Designing a minibinder for the bacterial ribosomal subunit interface protein

Target sequence: MQINIKATKMQLTPKIKDYVQEKMDMLERYLGNIPVHNCDVEIGKSVGGQHCGEIYRAEVNLKVPGELLRVEKTEKDLVKAIDKVKDHLRMSIKKYKEKKITKKRKGNIARSEPDQGEN

Starting minibinder: SEELFEQYISQAKHFLTDEEAREFMDIFRRILRNLDEGASEDDVIDRLDAVLDRFFKRAFYRSLKEEEEEQ

Modelled complex:
């Protein structure tokens, strides 16, 4: 899938670009036929104070029909932050697909029932 | 399935060395064989995803170590 990668307070090396690209491409298997309108990835160093040390932040904004799926993670390791963002996006995609299926079924029934009550 | 396998292998070869890709392929095929006995496709995808995650992480850190030795 096509992605836009931005780095702040760190260098965006070809190896880091490739790692992010491959992780986002793994999500295609969960997206299936859902078109991706835009995928913005931001990675970088975050300042958490002297006692926190180096903290890396990864954020993805995945635009799909009718919704923006956003995940942000901070970790002491950039690779871990990227991996967690990808894994949480995987879960968000599954939830998005469930919501679309439920919406089609509820479209024939008045909105008398609350959403599944999931937080 | 074979399409899914080719997709994972294509991604792996982009990031892994030939030797690493062979190791991944061996593990991948063993997972497929064991899972054919009753696993769902969703379970297969999740397991293959997890294996590839580990291989990509290992390969990324390995290449960082190689860059340090060259400096």
């Amino acid at each position: 899938m096509q992605i836009n990668i931005k780095a702040t307070k760190m260098q965006l090396t070809p190896k880091i670009k490739d790692y992010v690209q491959e992780k986002m491409d793994m999500l295609e298997r969960y997206l299936g036929n859902i078109p991706v309108h835009n995928c913005d990835v931001e990675i970088g160093k975050s300042v958490g104070g002297q006692h926190c040390g180096e903290i890396y932040r990864a954020e993805v904004n995945l635009k799909v029909p009718g919704e923006l799926l956003r995940v942000e993670k901070t970790e002491k390791d950039l690779v871990k932050a990227i991996d967690k963002v990808k894994d949480h996006l995987r879960m968000s995609i599954k939830k998005y697909k469930e919501k679309k299926i439920t919406k089609k079924r509820k479209g024939n029934i008045a909105r008398s029932e609350p959403d599944q009550g999931e937080n | 399935s074979e399409e899914l396998f080719e997709q994972y292998i294509s991604q792996a070869k982009h990031f892994l060395t030939d030797e690493e890709a062979r190791e991944f392929m061996d593990i991948f095929r063993r997972i497929l064989r064991n899972l054919d006995e009753g696993a769902s496709e969703d379970d297969v995808i999740d397991r293959l995803d997890a294996v590839l995650d580990r291989f990509f992480k290992r390969a990324f850190y390995r290449s960082l170590k190689e860059e340090e030795e060259e400096q």

All structures and binding outcomes described here were computed, not measured.

1. The D53Y variant was built from the starting design and was predicted to be a far weaker binder. On binder helix 3, Asp53 had formed salt bridges with target Lys23 and Lys86. Tyrosine removed the charge and added bulk, but no reliable complex emerged to show which mattered.

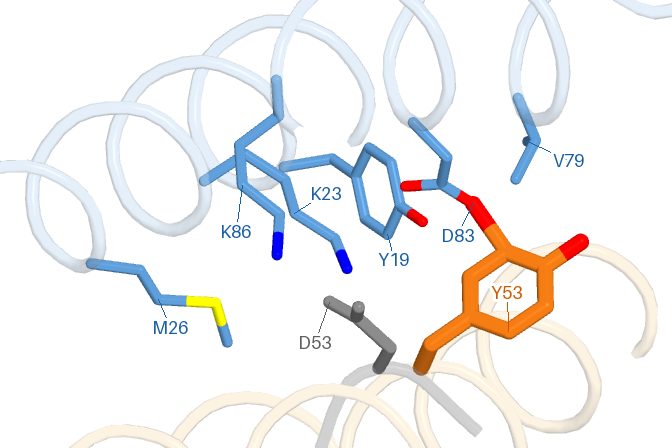
The D53Y swap near target Lys23, Met26 and Lys86, with the old side chain gray, the new one orange and target residues blue. The close-ups each come from a single predicted structure, whose polar contacts are dashed; the description keeps to bonds found in a majority of the models.

2. The modelled grip of the L52D variant loosened. Like the leucine, this helix 3 aspartate touched target Met26, and it added a salt bridge to target Arg29. That apparently did not repay placing a charge against a greasy methionine.

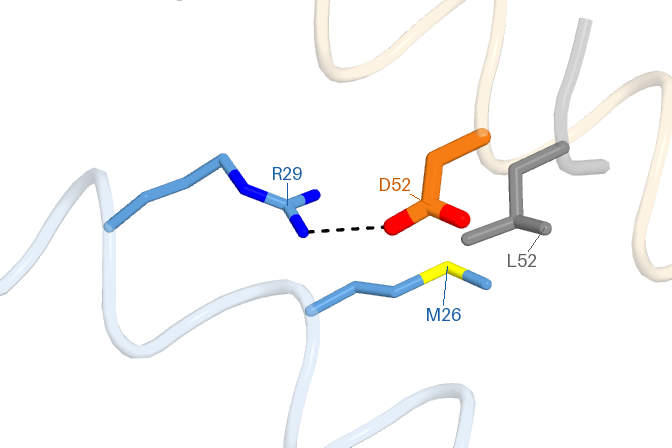
L52D with target Met26 and Arg29.

3. The D49A and F60L variant, altered on helix 3, was predicted to bind far worse than the current lead. Asp49 had paired with target Lys86, while Phe60 had nestled among target Lys15, Ile16, Tyr19 and Val79. Both swaps shrank interface side chains, and without a dependable pose neither could be singled out.

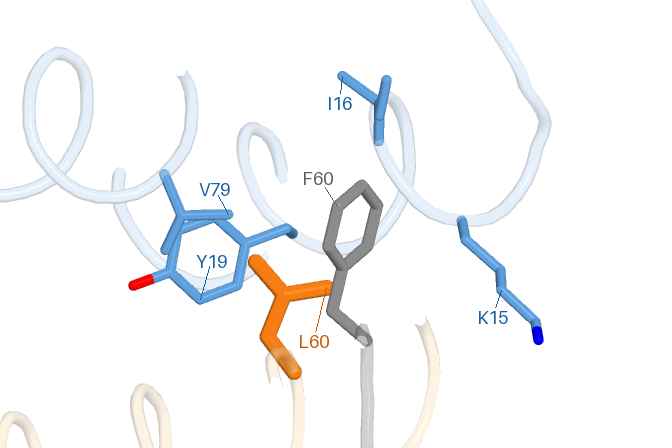
F60L with target Lys15, Ile16, Tyr19 and Val79.

4. With Q11H and D49Q in place, predicted binding fell. On helix 1, His11 still hydrogen-bonded to target Glu22 but lost the glutamine's bonds to that residue's backbone and to target Arg29. Gln49 reached the backbone of target Met26, yet offered target Lys86 only a neutral hydrogen bond in place of a salt bridge.

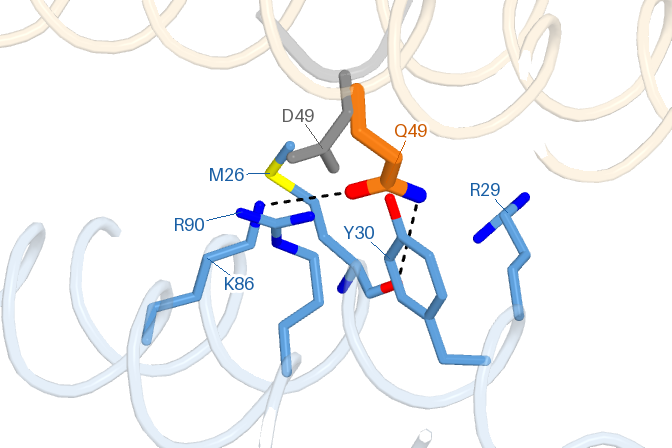
D49Q with target Met26, Tyr30 and Lys86.

5. Benchmarked against the current lead, the Q7E variant ranked about equally for predicted binding and was not kept. Both side chains at this helix 1 position only grazed target Arg29, so the new charge probably had little to act on.

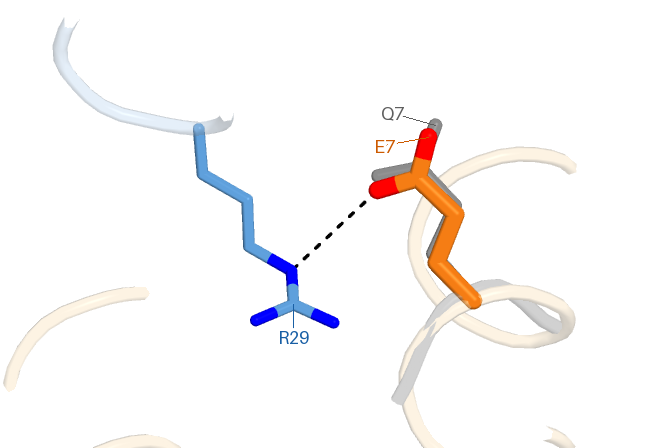
Q7E with target Arg29.

6. The D53W and F60I variant was computed to be a far weaker binder, with no trustworthy pose. It put a large ring where Asp53 had met the target's lysines and removed the ring lying against target Tyr19. Variant 1 suggested that bulk at position 53 could have been damaging enough alone.

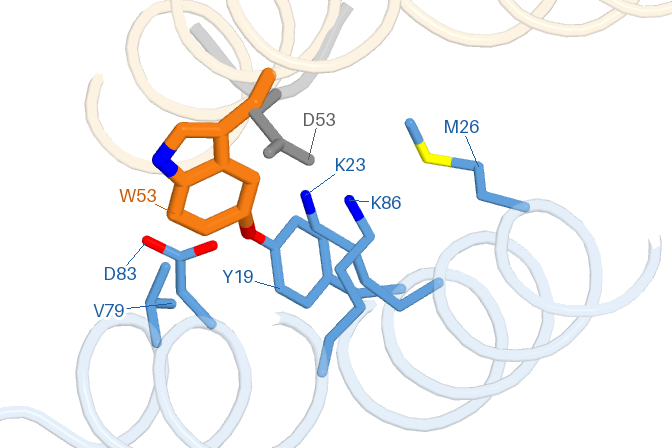
D53W with target Lys23, Met26 and Lys86.

7. The predicted grip of the K57R variant tightened, and it became the current lead. On helix 3, arginine kept the lysine's contact with target Val79 and its salt bridge to target Asp83. The unchanged partners did not explain the gain, though arginine's broad guanidinium group may have engaged the carboxylate better.

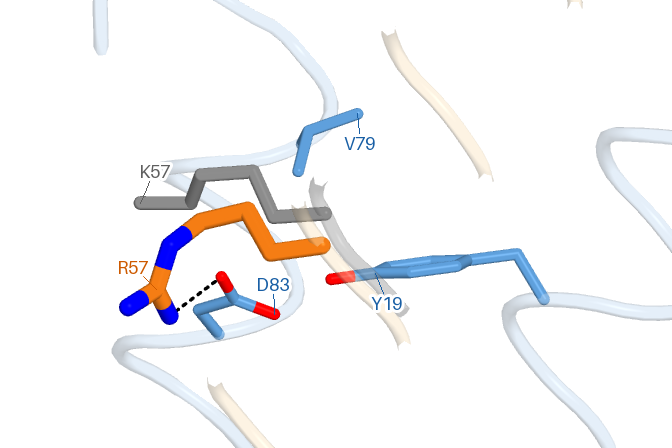
K57R with target Val79 and Asp83.

8. The Q11S and F60W variant was a far worse binder than the current lead in the model. Ser11 still bonded to target Glu22 and Arg29 but lost the link to the Glu22 backbone. Trp60 kept the phenylalanine's neighbors, while binder Arg57 came away from target Val79, possibly displaced by the larger ring.

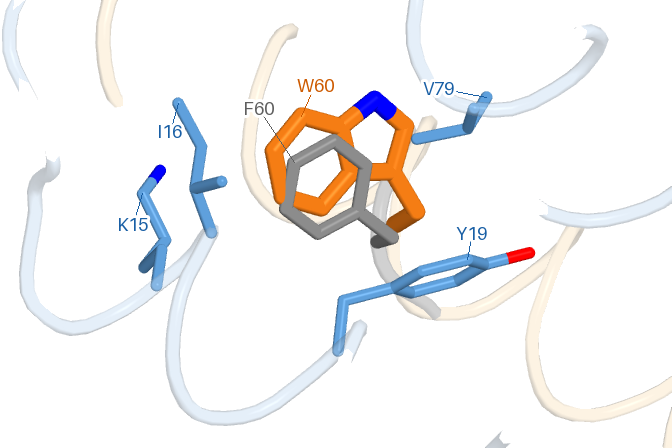
F60W with target Lys15, Ile16, Tyr19 and Val79.

9. With D46S and F56R on helix 3, computed binding dropped. Asp46 had held target Tyr30 by a hydrogen bond and target Arg90 and Lys94 by salt bridges, whereas serine only hydrogen-bonded to Arg90. Arg56 paired with target Glu22 but gave up the phenylalanine's nonpolar contact with target Met26. Either loss could have outweighed the new pairing.

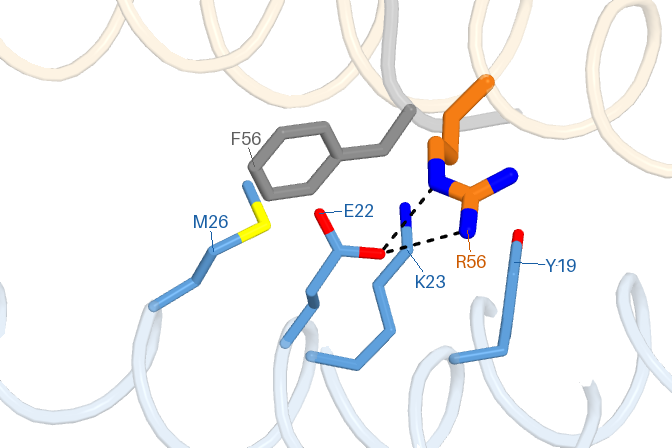
F56R with target Tyr19, Glu22 and Met26.

10. The D53S and F56L variant ranked above the current lead for predicted binding and replaced it. Ser53 traded the salt bridges to target Lys23 and Lys86 for hydrogen bonds to Lys23, staying against target Met26. Leu56 lay against target Glu22 and Lys23, where phenylalanine had met Glu22 and Met26. Smaller side chains may have let the helix seat better, although neither swap was tested alone.

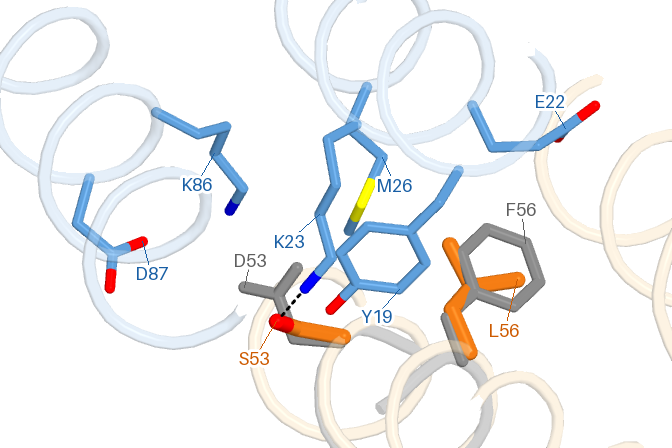
D53S and F56L with target Glu22, Lys23, Met26 and Lys86.

11. The L52F and F60W variant was predicted to be weaker than the new lead. Phe52 still touched target Met26 and Trp60 filled the same site as before, but binder Glu67 lost contact with target Lys15. Neither larger ring found a new partner, so the bulk may simply have fitted less well.

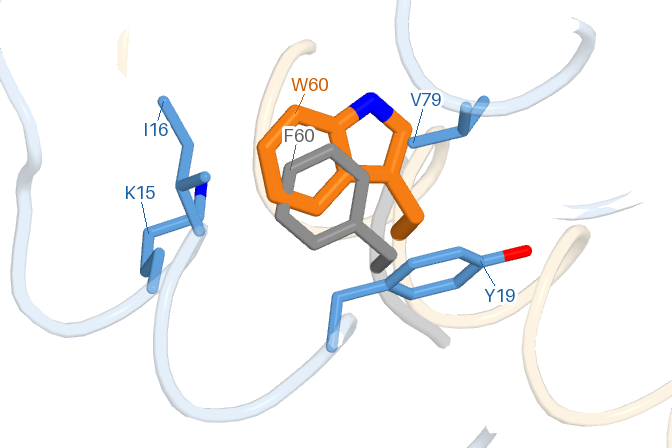
F60W among target Lys15, Ile16, Tyr19 and Val79.

12. The computed grip of the S53Y and S63N variant loosened greatly, and no convincing complex formed. Ser53 had bonded to target Lys23, and Ser63, further along helix 3, had rested against target Lys15. The asparagine's share was unknown, but an aromatic residue at 53 had again accompanied a large loss.

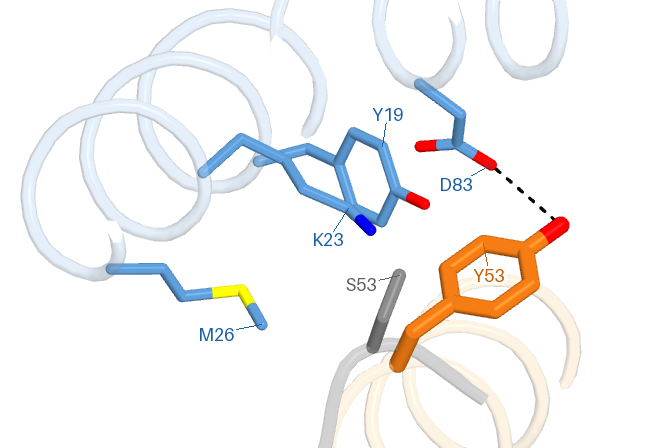
S53Y with target Tyr19, Lys23, Met26 and Asp83.

13. The D46Q and R57Y variant was expected to bind far worse than the current lead. Gln46 only brushed target Tyr30 and Arg90, and Tyr57 kept target Val79 but lost the salt bridge to target Asp83. Binder Asp49 also switched from target Lys86 and Arg90 to Arg29 and Tyr30. Removing both charges probably unsettled helix 3.

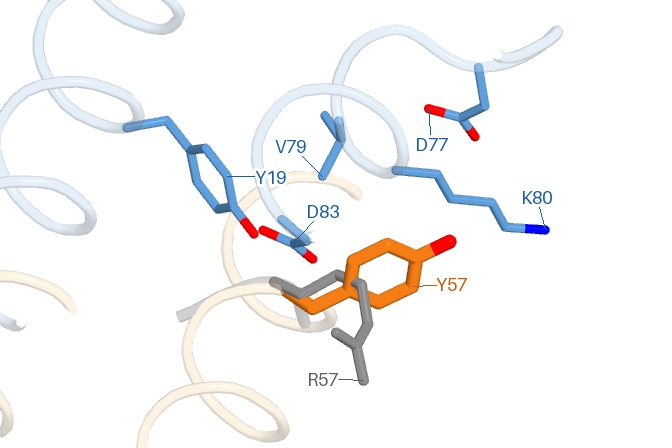
R57Y with target Val79 and Asp83.

14. With Q7S and I45M in place, predicted binding rose, and both swaps were carried forward. Gln7 had merely leaned on target Arg29, whereas Ser7 hydrogen-bonded to it through side chain and backbone. On helix 3, Met45 kept the isoleucine's contact with target Tyr30, added a backbone hydrogen bond to it and reached Arg29. Together they appeared to hold this patch from both helices.

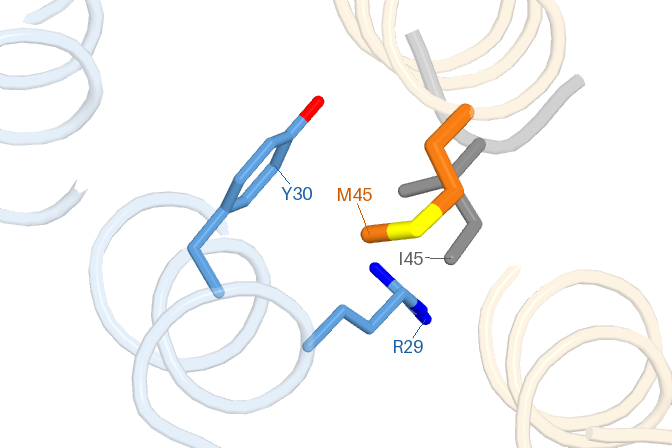
I45M with target Arg29 and Tyr30.

15. The E41N and Y61H variant ranked below the current lead for modelled binding. Position 41 on helix 3 had no lasting target contact in either form. At the helix's far end, Tyr61 had hydrogen-bonded to Asp77 in a target loop and covered target Val79. The shorter histidine hardly reached either, making it the likelier cause.

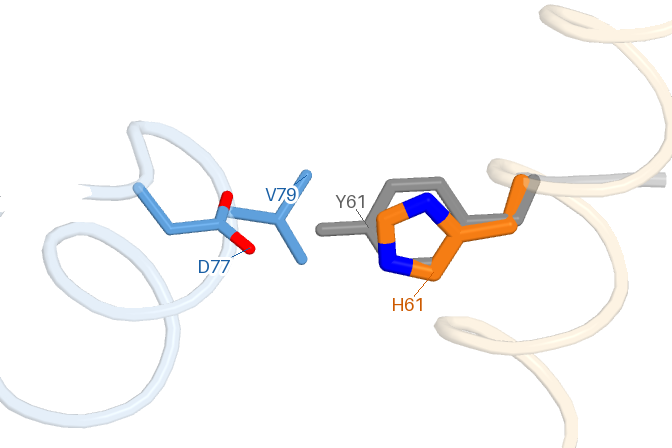
Y61H with target Asp77 and Val79.

16. The F15H and Y61R variant was predicted to be neither stronger nor weaker, and the lead stood. On helix 1, His15 gave up the phenylalanine's contacts with target Asp18 and Tyr19 but hydrogen-bonded to target Glu22. Arg61 reached target Val79 and formed a salt bridge with target Asp77. Both swaps may have been tolerated, or their effects may have cancelled.

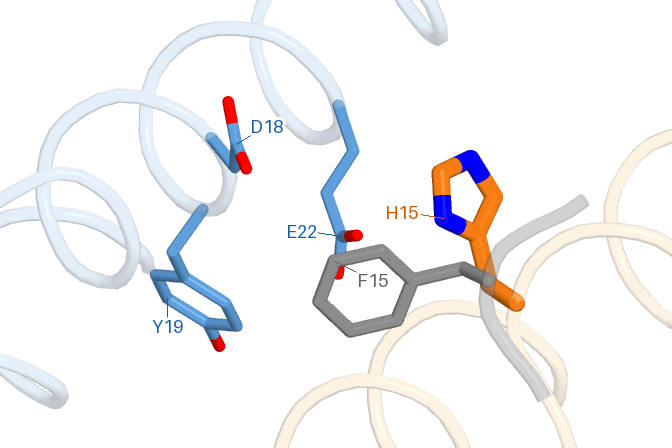
F15H with target Asp18, Tyr19 and Glu22.

17. The modelled grip of the S53E variant loosened sharply. Glutamate restored salt bridges to target Lys23 and Lys86, but it sat near the like charge of target Asp83 and lost the serine's contact with target Met26. Binder Asp49 also lost its pairing with target Arg90. Repulsion and crowding plausibly cost more than the salt bridges returned.

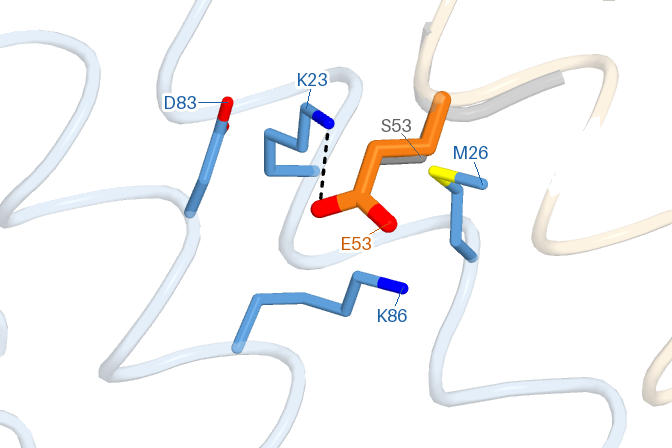
S53E with target Lys23, Met26, Asp83 and Lys86.

18. The S7D and L56M variant was computed to be a worse binder than the current lead. Asp7 kept only the backbone hydrogen bond to target Arg29, forming no salt bridge. Met56 added target Glu22 to the leucine's contacts, but binder Met45 lost Arg29 and its hydrogen bond to target Tyr30. Weakening that patch was a possible cause, though the swaps were not separated.

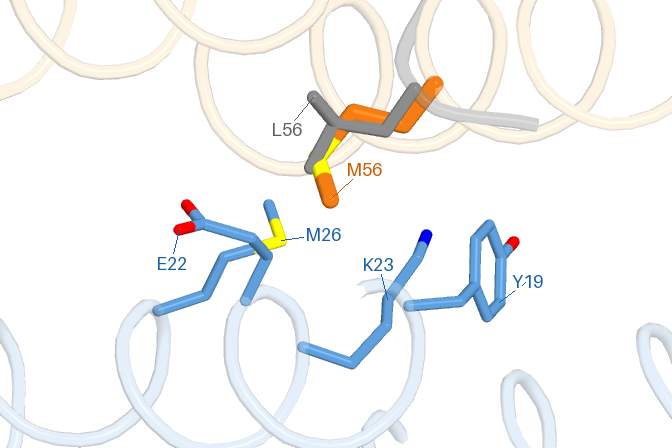
L56M with target Glu22, Lys23 and Met26.

The best design was variant 14, carrying Q7S, I45M, D53S, F56L and K57R. It had a confidently modelled interface and was predicted to bind far better than the start.

Final minibinder: SEELFESYISQAKHFLTDEEAREFMDIFRRILRNLDEGASEDDVMDRLDAVLSRFLRRAFYRSLKEEEEEQ

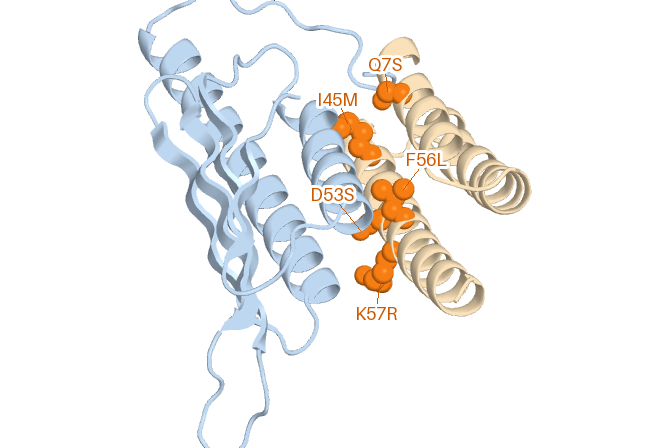
The whole final complex, with the target pale blue, the binder pale orange and side chains that differ from the start as orange spheres.

The predictions favored an interface carried mainly by binder helix 3, with charges matched to the target's. Asp46 and Asp49 faced the basic patch of target Lys86, Arg90 and Lys94, and Arg57 faced target Asp83. Between these, nonpolar Leu52 and Leu56 covered target Met26, beside a small, polar Ser53 at target Lys23. Phe60 suited the site formed by target Lys15, Ile16, Tyr19 and Val79, and position 61 seemed to need a side chain long enough to reach target Asp77, such as tyrosine or arginine. Around target Glu22, Arg29 and Tyr30, the models favored hydrogen bonding from Ser7 and Gln11 on helix 1, together with the flexible Met45.

The predictions argued most directly against tyrosine or glutamate at binder position 53 and aspartate at 52. Neutralizing position 46, 49 or 57, or replacing Gln11 or Phe60, also fared poorly, though always alongside another swap. A new salt bridge was no guarantee of better predicted binding when it came at the expense of fit.